Nanobody substitutions against a stress-response A/B barrel protein

The target was a stress-response A/B barrel domain-containing protein from Nautiliaceae.

Target sequence, possibly one domain of the protein: MIKHVVIFKTQKNAPLNEFKKRIEDLKIYIKEIKSIEVGIDIRFDKNPSDFCVITKVENIKDLEIYATHPKHLEVIEFIKPYIKERCVVDYEK

Starting nanobody, numbered sequentially along the chain: DVQLVESGGGLVQPGGSLRLSCAASESILSKDPMAWYRQGPGEQRELVAVITPRGFTRYADSVKGRFTISRDNAKNMVYLLMSNLRPEDTAVYYCNRVWHIPWGQGTQVTVSS

Modelled complex:
Amino acid sequence: MIKHVVIFKTQKNAPLNEFKKRIEDLKIYIKEIKSIEVGIDIRFDKNPSDFCVITKVENIKDLEIYATHPKHLEVIEFIKPYIKERCVVDYEK
Amino acid sequence: DVQLVESGGGLVQPGGSLRLSCAASESILSKDPMAWYRQGPGEQRELVAVITPRGFTRYADSVKGRFTISRDNAKNMVYLLMSNLRPEDTAVYYCNRVWHIPWGQGTQVTVSS
Repeated sequence: MIKHVVIFKTQKNAPLNEFKKRIEDLKIYIKEIKSIEVGIDIRFDKNPSDFCVITKVENIKDLEIYATHPKHLEVIEFIKPYIKERCVVDYEK
Repeated sequence: DVQLVESGGGLVQPGGSLRLSCAASESILSKDPMAWYRQGPGEQRELVAVITPRGFTRYADSVKGRFTISRDNAKNMVYLLMSNLRPEDTAVYYCNRVWHIPWGQGTQVTVSS
């Protein structure tokens, strides 16, 4: 199993709840997604990010299918105008 | 910012072929998925093809079997080989990194008798 973890900083006007809905809905269209979750920051610690996406897939091939899926790319086009920073870690579990 | 410049468009008859080129200003193609998009008259921009750093490719159903995306990381180039072109392939074609926001000017492809 692979965890794909992405942490985002956004512009202040970013519609984070709409991002959450659209990103989590990808599970409906992309069968390779074992689980997907969007977390929105609630603590506002020192230098916080705004939201994260945690995606679980079975293997590297499925991660590539997810990363190139048309439904995923549509969501990326919607959110990316609001993104200031994007950090990624992929790890095996 | 990385600059991406599209070229290779033109006027072609139905059934013809074109190869589009996408030149990057720096060596970043090995790190990010690259994609070709197109926008026809009065239409929204749509994905055509994508290639990952590992060489995985994916195509829109409308172009599958006719278009081939490829990359040459040594030259910082991405290509779109278009074969058996149809009038509905007429569009401005754009190349971009999946997460990159600015769009280039694109390259016009016109398929007409």

All structures and outcomes here were computed from predicted models of the interface, and none was measured.

The first mutant, R54L in the nanobody's CDR2, was predicted to bind about as well as the start. R54 had formed a salt bridge with the target's helical E64. Leucine gave up the charge pairing but still lay against that residue, and the binder's I101 gained contact with target P81. The salt bridge therefore appeared dispensable. The starting sequence remained the working design, the best so far and the basis for the next mutant.

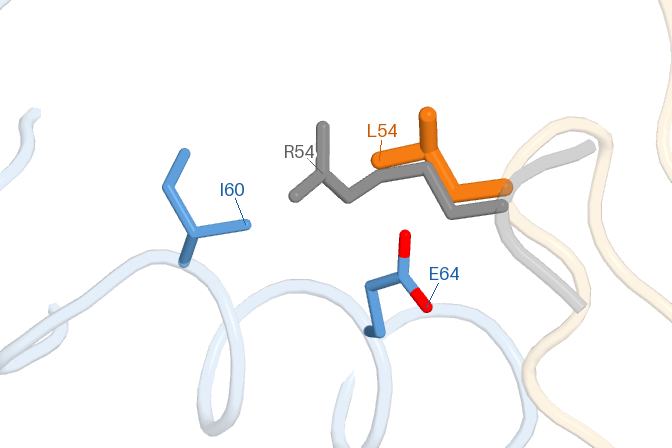
R54L near target I60 and E64, with the old side chain in gray, the new one in orange and target residues in blue. These views use one predicted model apiece and draw its polar contacts as dashes; the text counts only contacts that most of the models share.

With V50F/R58K/N96A, predicted affinity fell, and the mutant was set aside. In CDR2, V50 had rested on target T68 and R58 had stretched across T68, H69 and P70, while N96 in CDR3 only grazed K80. The mutant could not be placed reliably on the target. Crowding by the phenylalanine and loss of arginine's broad guanidinium group were both possible causes.

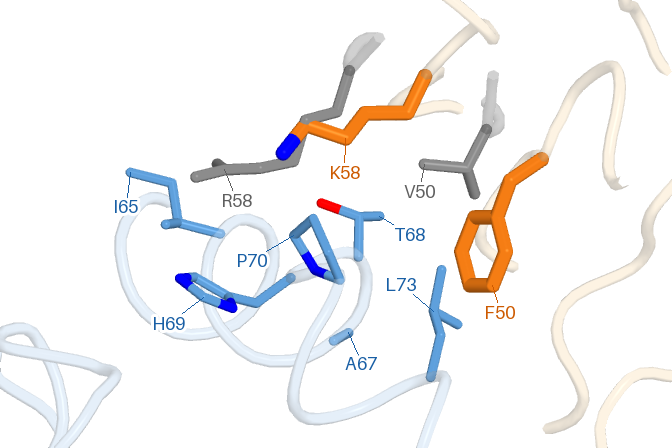
R58K and V50F beside target T68, H69, P70 and L73.

R58K/V98I/I101T was predicted to bind worse and was dropped. Besides changing R58, it altered two CDR3 residues: V98, which sat against target L73 and I76 and hydrogen-bonded to K80 through its backbone, and I101, which leaned on K80. No dependable binding geometry emerged, so these individually modest substitutions could not be judged separately.

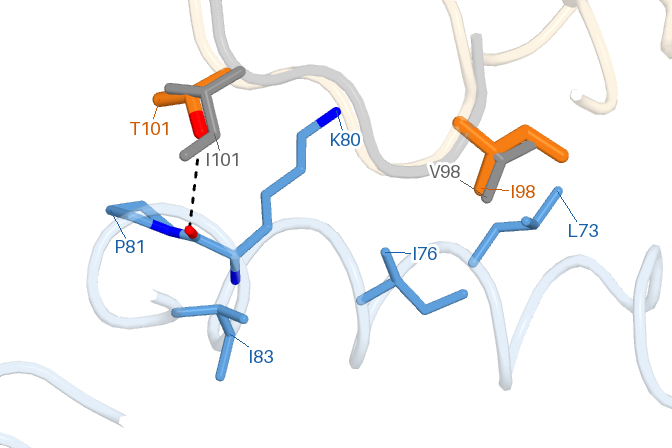
V98I and I101T with target L73, I76, K80 and P81.

The modelled interface deteriorated with R54Y/F56V/I101K, which was not kept. The binder's F56 had covered target E64, I65 and T68, a patch that valine would struggle to span, and a lysine at 101 would bring positive charge near target K80. These explanations remained tentative because the mutant's position on the target was uncertain.

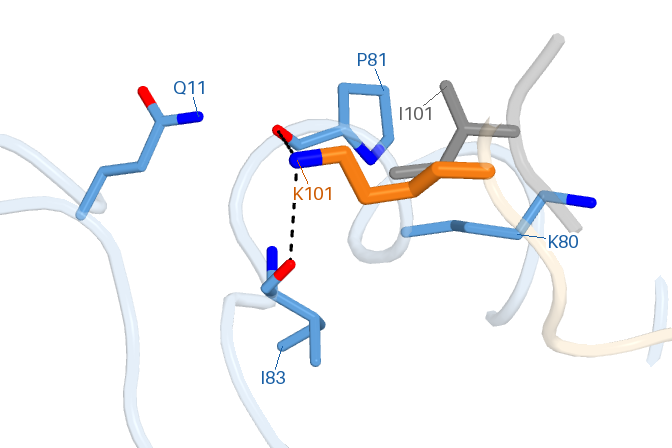
I101K near target K80, P81 and I83.

V98K left predicted affinity essentially unchanged. The lysine preserved valine's contacts with target L73 and I76, presumably through its hydrocarbon stem, along with the backbone hydrogen bond to K80. It also reached the backbone of A67 to make a new hydrogen bond. Elsewhere, the binder's T52 settled against E64, but framework Y37 lost its hydrogen bond to target E77. With no net gain, V98 stayed.

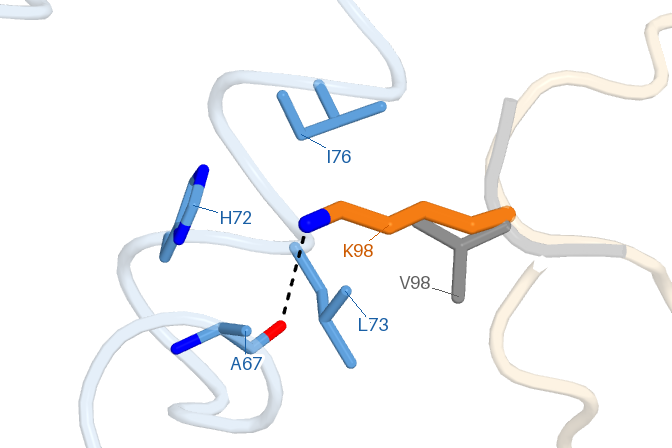
V98K among target A67, H72, L73 and I76.

V50I/R58Q was predicted to bind much like the working design. Isoleucine extended position 50's contact from target T68 to L73, whereas glutamine at 58 kept T68 but no longer reached H69 or P70. Framework Y37 also came to rest against E77. Gains and losses may have cancelled, and neither substitution was carried forward.

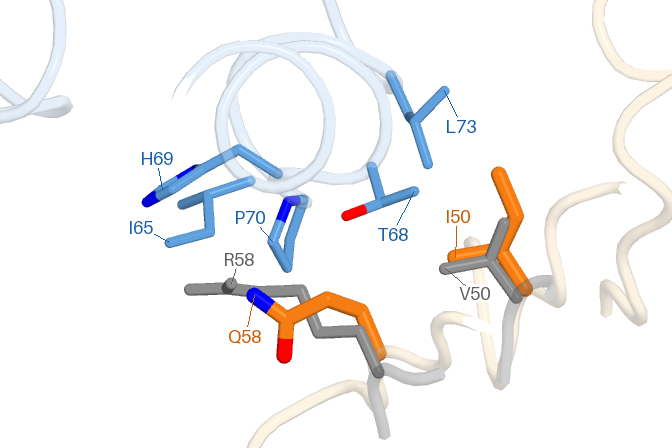
R58Q and V50I alongside target T68, H69, P70 and L73.

Predicted affinity fell for T52E/R54K/F56W, and it was discarded. All three original CDR2 residues had met target E64: T52 through a hydrogen bond, R54 through its salt bridge and F56 through its ring. The mutant gave no trustworthy complex. A glutamate next to E64 could have been repelled, and tryptophan could have been too bulky.

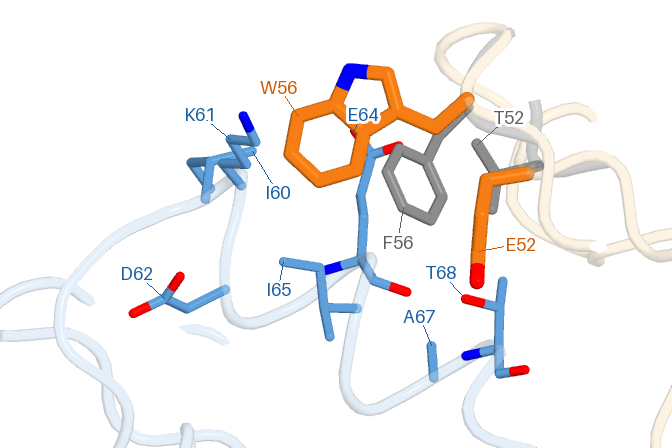
F56W and T52E laid onto the earlier design's pose, near target E64, I65, A67 and T68.

The mutant V50A/F56I/N96S was predicted to bind worse and was not retained. It shrank two binder side chains that had rested on target T68 and changed N96 at the fringe of K80. Reduced coverage of the helix was a plausible cause, although the predicted arrangement was too uncertain to show it.

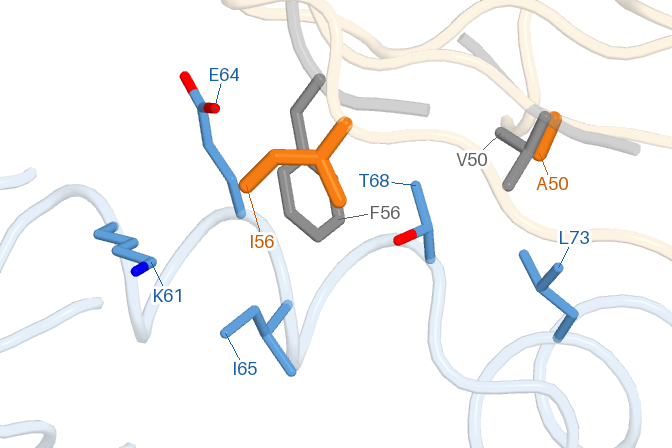
F56I and V50A with target E64, I65, T68 and L73.

With P33I in CDR1, the modelled interface improved. Proline had made no consistent contact with the target, and isoleucine just brushed A67. The larger changes were in CDR2, where T52 moved against target E64 and R58 gained a hydrogen bond to the backbone of T68. Framework Y37 lost its bond to E77. Since the new direct contact was so light, the benefit may have come from the way the neighbouring loop was seated. This mutant became the working design.

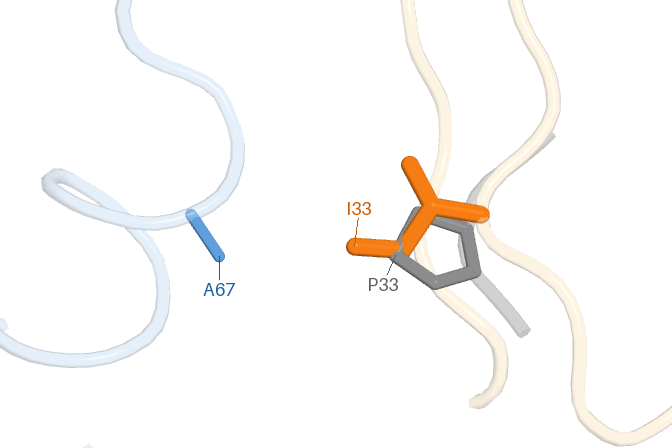
P33I beside target A67.

T52I/I101T was predicted to bind worse than this new working design and was dropped. Isoleucine at 52 still touched target E64 but lacked the hydroxyl for threonine's hydrogen bond. In CDR3, the smaller, more polar T101 kept only a faint contact with K80. Either substitution could have accounted for the decline.

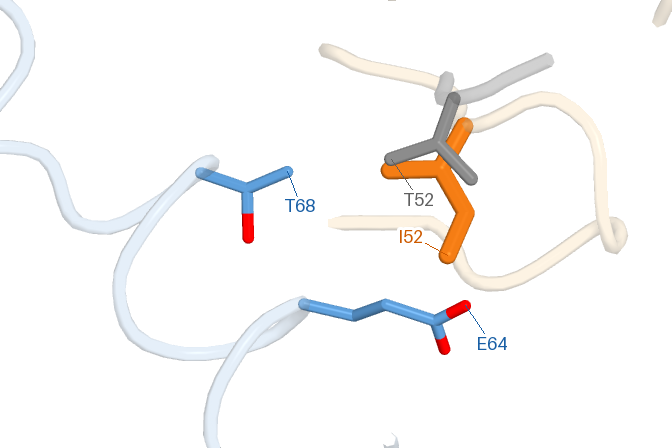
T52I next to target E64 and T68.

For R58Y/V98M, predicted affinity fell. R58 had hydrogen-bonded to target T68 and lain along T68, H69 and P70, whereas tyrosine lay on P70 and L73 without those bonds. M98 kept I76 and the backbone bond to K80 but lost L73. The binder's V50 and F56 also lost contact with T68. New hydrogen bonds from framework Y37 to E77 and K80 apparently did not make up for the weakened hold around T68, and the working design stood.

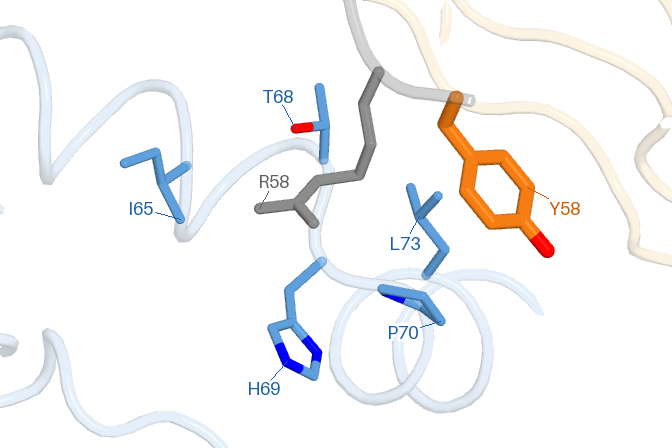
R58Y near target T68, H69, P70 and L73.

The modelled interface deteriorated with I33M/T52V/R58M. Methionine at 33 made fuller contact with target A67, but V52 lost the hydrogen bond to E64 and only skimmed E64 and T68. M58 touched T68 and P70 while losing H69 and arginine's hydrogen bonds. Y37 again recovered its bond to E77, so that bond seemed a poor guide to the overall result. None of the substitutions was kept.

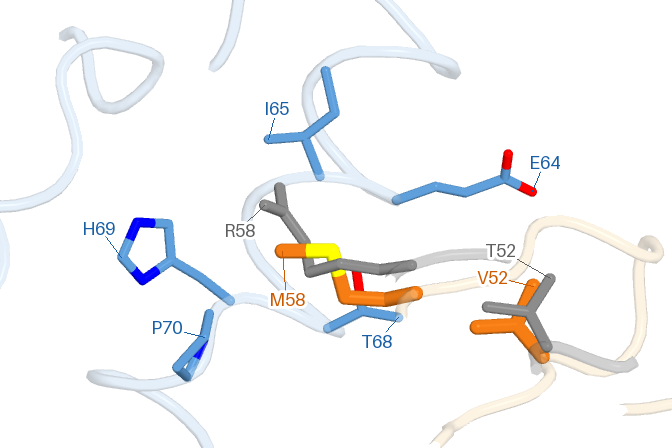
R58M and T52V with target E64, T68, H69 and P70.

I28P/L29I/R54L was predicted to bind better and became the working design. CDR1 positions 28 and 29 had no consistent target contact before or after. R54 had by this stage only a marginal contact with target E64, and leucine lay more fully against it, while the binder's I33 closed onto A67. R54L alone had been neutral in the starting sequence, so the gain could have reflected its new surroundings, a reshaping of CDR1, or both.

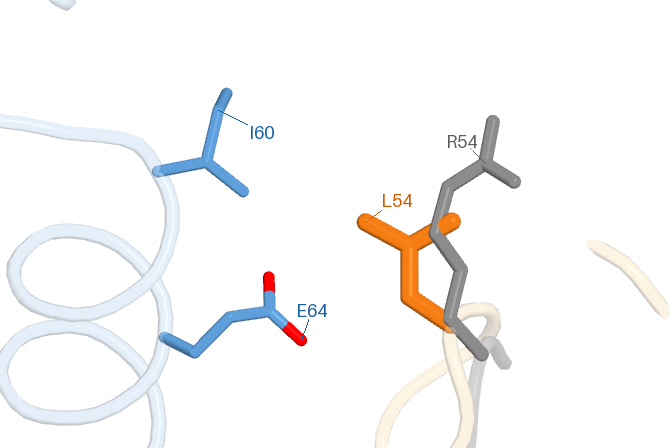
R54L beside target I60 and E64.

With T52F/L54I/F56L, predicted affinity fell sharply, and the mutant was discarded. It replaced all three CDR2 side chains around target E64, removing the T52 hydroxyl and the F56 ring that also covered I65 and T68. No reliable complex was obtained. A large ring at 52 may have kept the loop away from the helix, although the other substitutions could also have contributed.

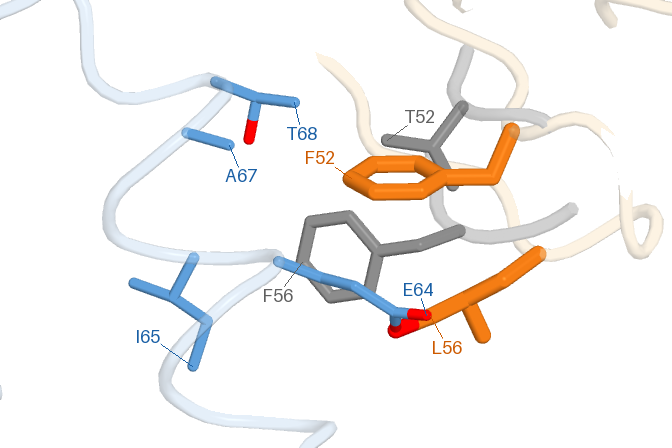
T52F and F56L near target E64, I65, A67 and T68.

The modelled interface improved with T52A/R97E. Alanine gave up threonine's hydrogen bond to target E64 while staying in contact, and the backbones of binder L54 and F56 now hydrogen-bonded to E64. The smaller side chain may have let the loop close around the glutamate. In CDR3, R97 had grazed target K80, and E97 made no consistent contact. Removing a positive charge near that lysine might have helped, but the two effects were not separated. Although the binder's L47 lost contact with P70 and V98 with I76, both substitutions entered the working design.

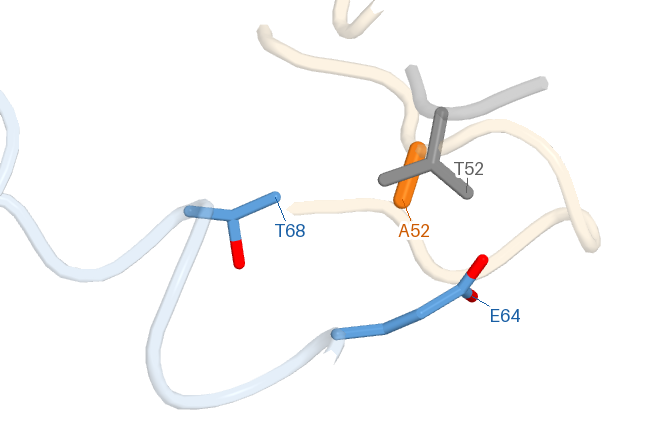
T52A with target E64 and T68.

V98T was predicted to bind worse, so valine stayed. Threonine kept both the contact with target L73 and the backbone hydrogen bond to K80, and the contacts alone did not explain the decline. A hydroxyl held close to a leucine may have paid a cost for shedding water. The lysine tolerated earlier differed in having a long nonpolar stem that carried its polar tip to a bonding partner.

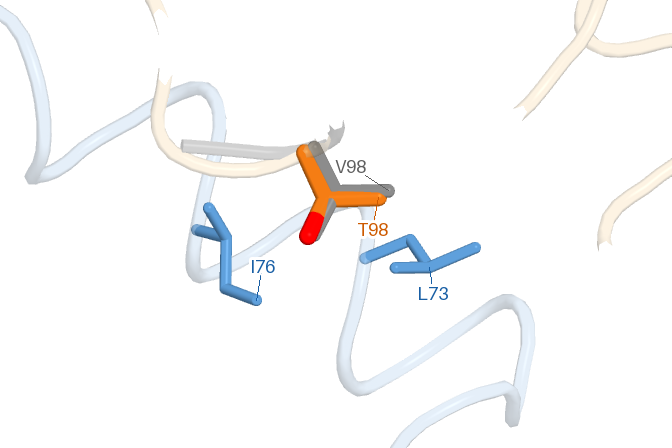
V98T next to target L73 and I76.

Predicted affinity fell with L54Y/F56V/E97R. Y54 added contact with target I60, the backbone bonds to E64 survived, and the binder's G55 contributed another. V98 also regained I76. However, V56 no longer reached T68, and the restored R97 again grazed K80. The lost coverage or the returning positive charge may have outweighed the gains, and the mutant was not adopted.

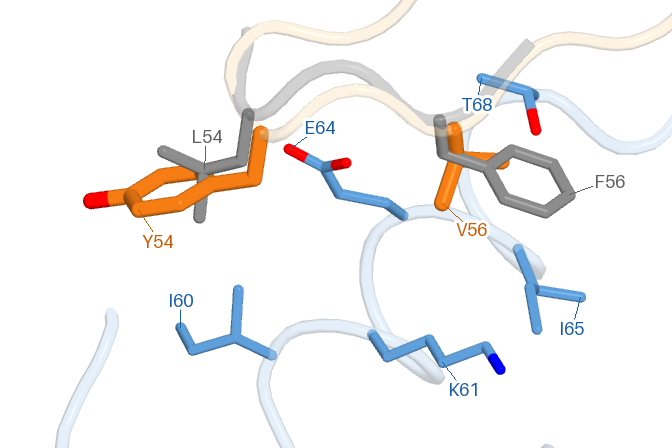
F56V and L54Y among target I60, E64, I65 and T68.

I33V/L54S was predicted to bind worse and was set aside. Valine only brushed target A67 and T68, where isoleucine had sat firmly against A67. Serine hydrogen-bonded to E64 but lost leucine's packing and backbone bond. The binder's F56 also lost its backbone bond to E64, and R58 its bonds to the backbones of I65 and T68. Shrinking these side chains appeared to loosen CDR2 well beyond the substituted positions.

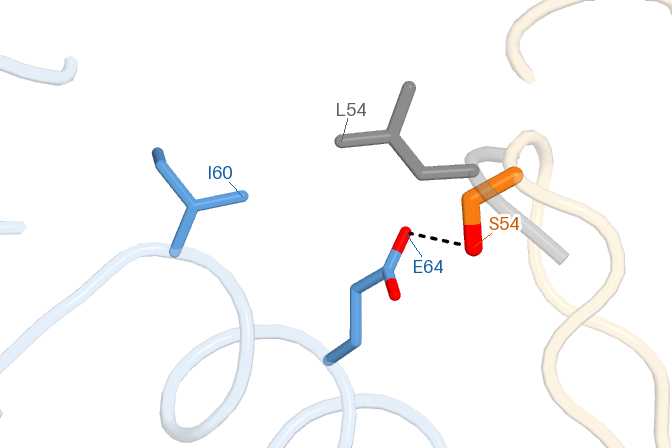
L54S near target I60 and E64.

The best design overall carried I28P/L29I/P33I/T52A/R54L/R97E. It was predicted to bind far better than the start, and its interface was modelled with confidence.

Final sequence: DVQLVESGGGLVQPGGSLRLSCAASESPISKDIMAWYRQGPGEQRELVAVIAPLGFTRYADSVKGRFTISRDNAKNMVYLLMSNLRPEDTAVYYCNEVWHIPWGQGTQVTVSS

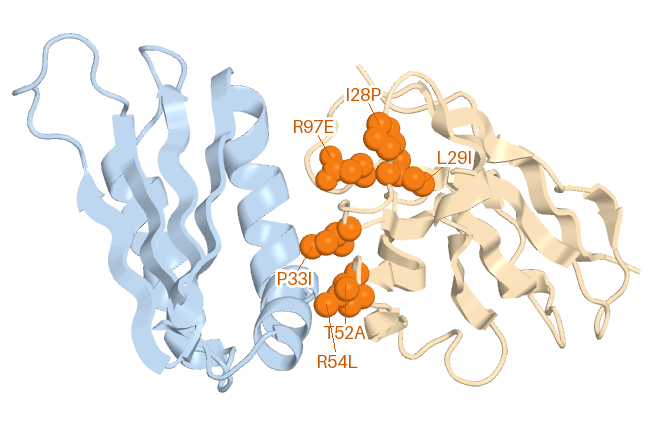
The whole final complex, with the target in pale blue, the binder in pale orange and side chains that differ from the start as orange spheres.

Along the target helix bearing E64, I65, A67 and T68, the predictions favored a close fit from CDR1 and CDR2. The preferred binder had isoleucine at 33 against A67, a small residue at 52, leucine at 54 and phenylalanine at 56, with backbone hydrogen bonds holding E64 in place of a salt bridge. A medium aliphatic residue suited position 50. Arginine at 58 spanned T68, H69 and P70 while bonding to the target backbone, and only glutamine, paired with V50I, matched it.

At the patch around target L73, I76 and K80, the predictions favored nonpolar surface near the backbone at binder position 98, and retention of I101 against K80. The backbones of V98 and H100 bonded to K80, and W99 contacted F8, I76, I79, K80 and R86. W99 and H100 were never varied, so their importance was inferred from contacts alone.

The predictions argued against threonine at 98. Less certainly, because these substitutions came in combinations, they also disfavored larger side chains at 52, replacement of F56 or I101, smaller residues at 33 and 54, and a return to arginine at 97. New hydrogen bonds did not by themselves raise predicted affinity, and the favored designs kept CDR2 seated against both E64 and T68.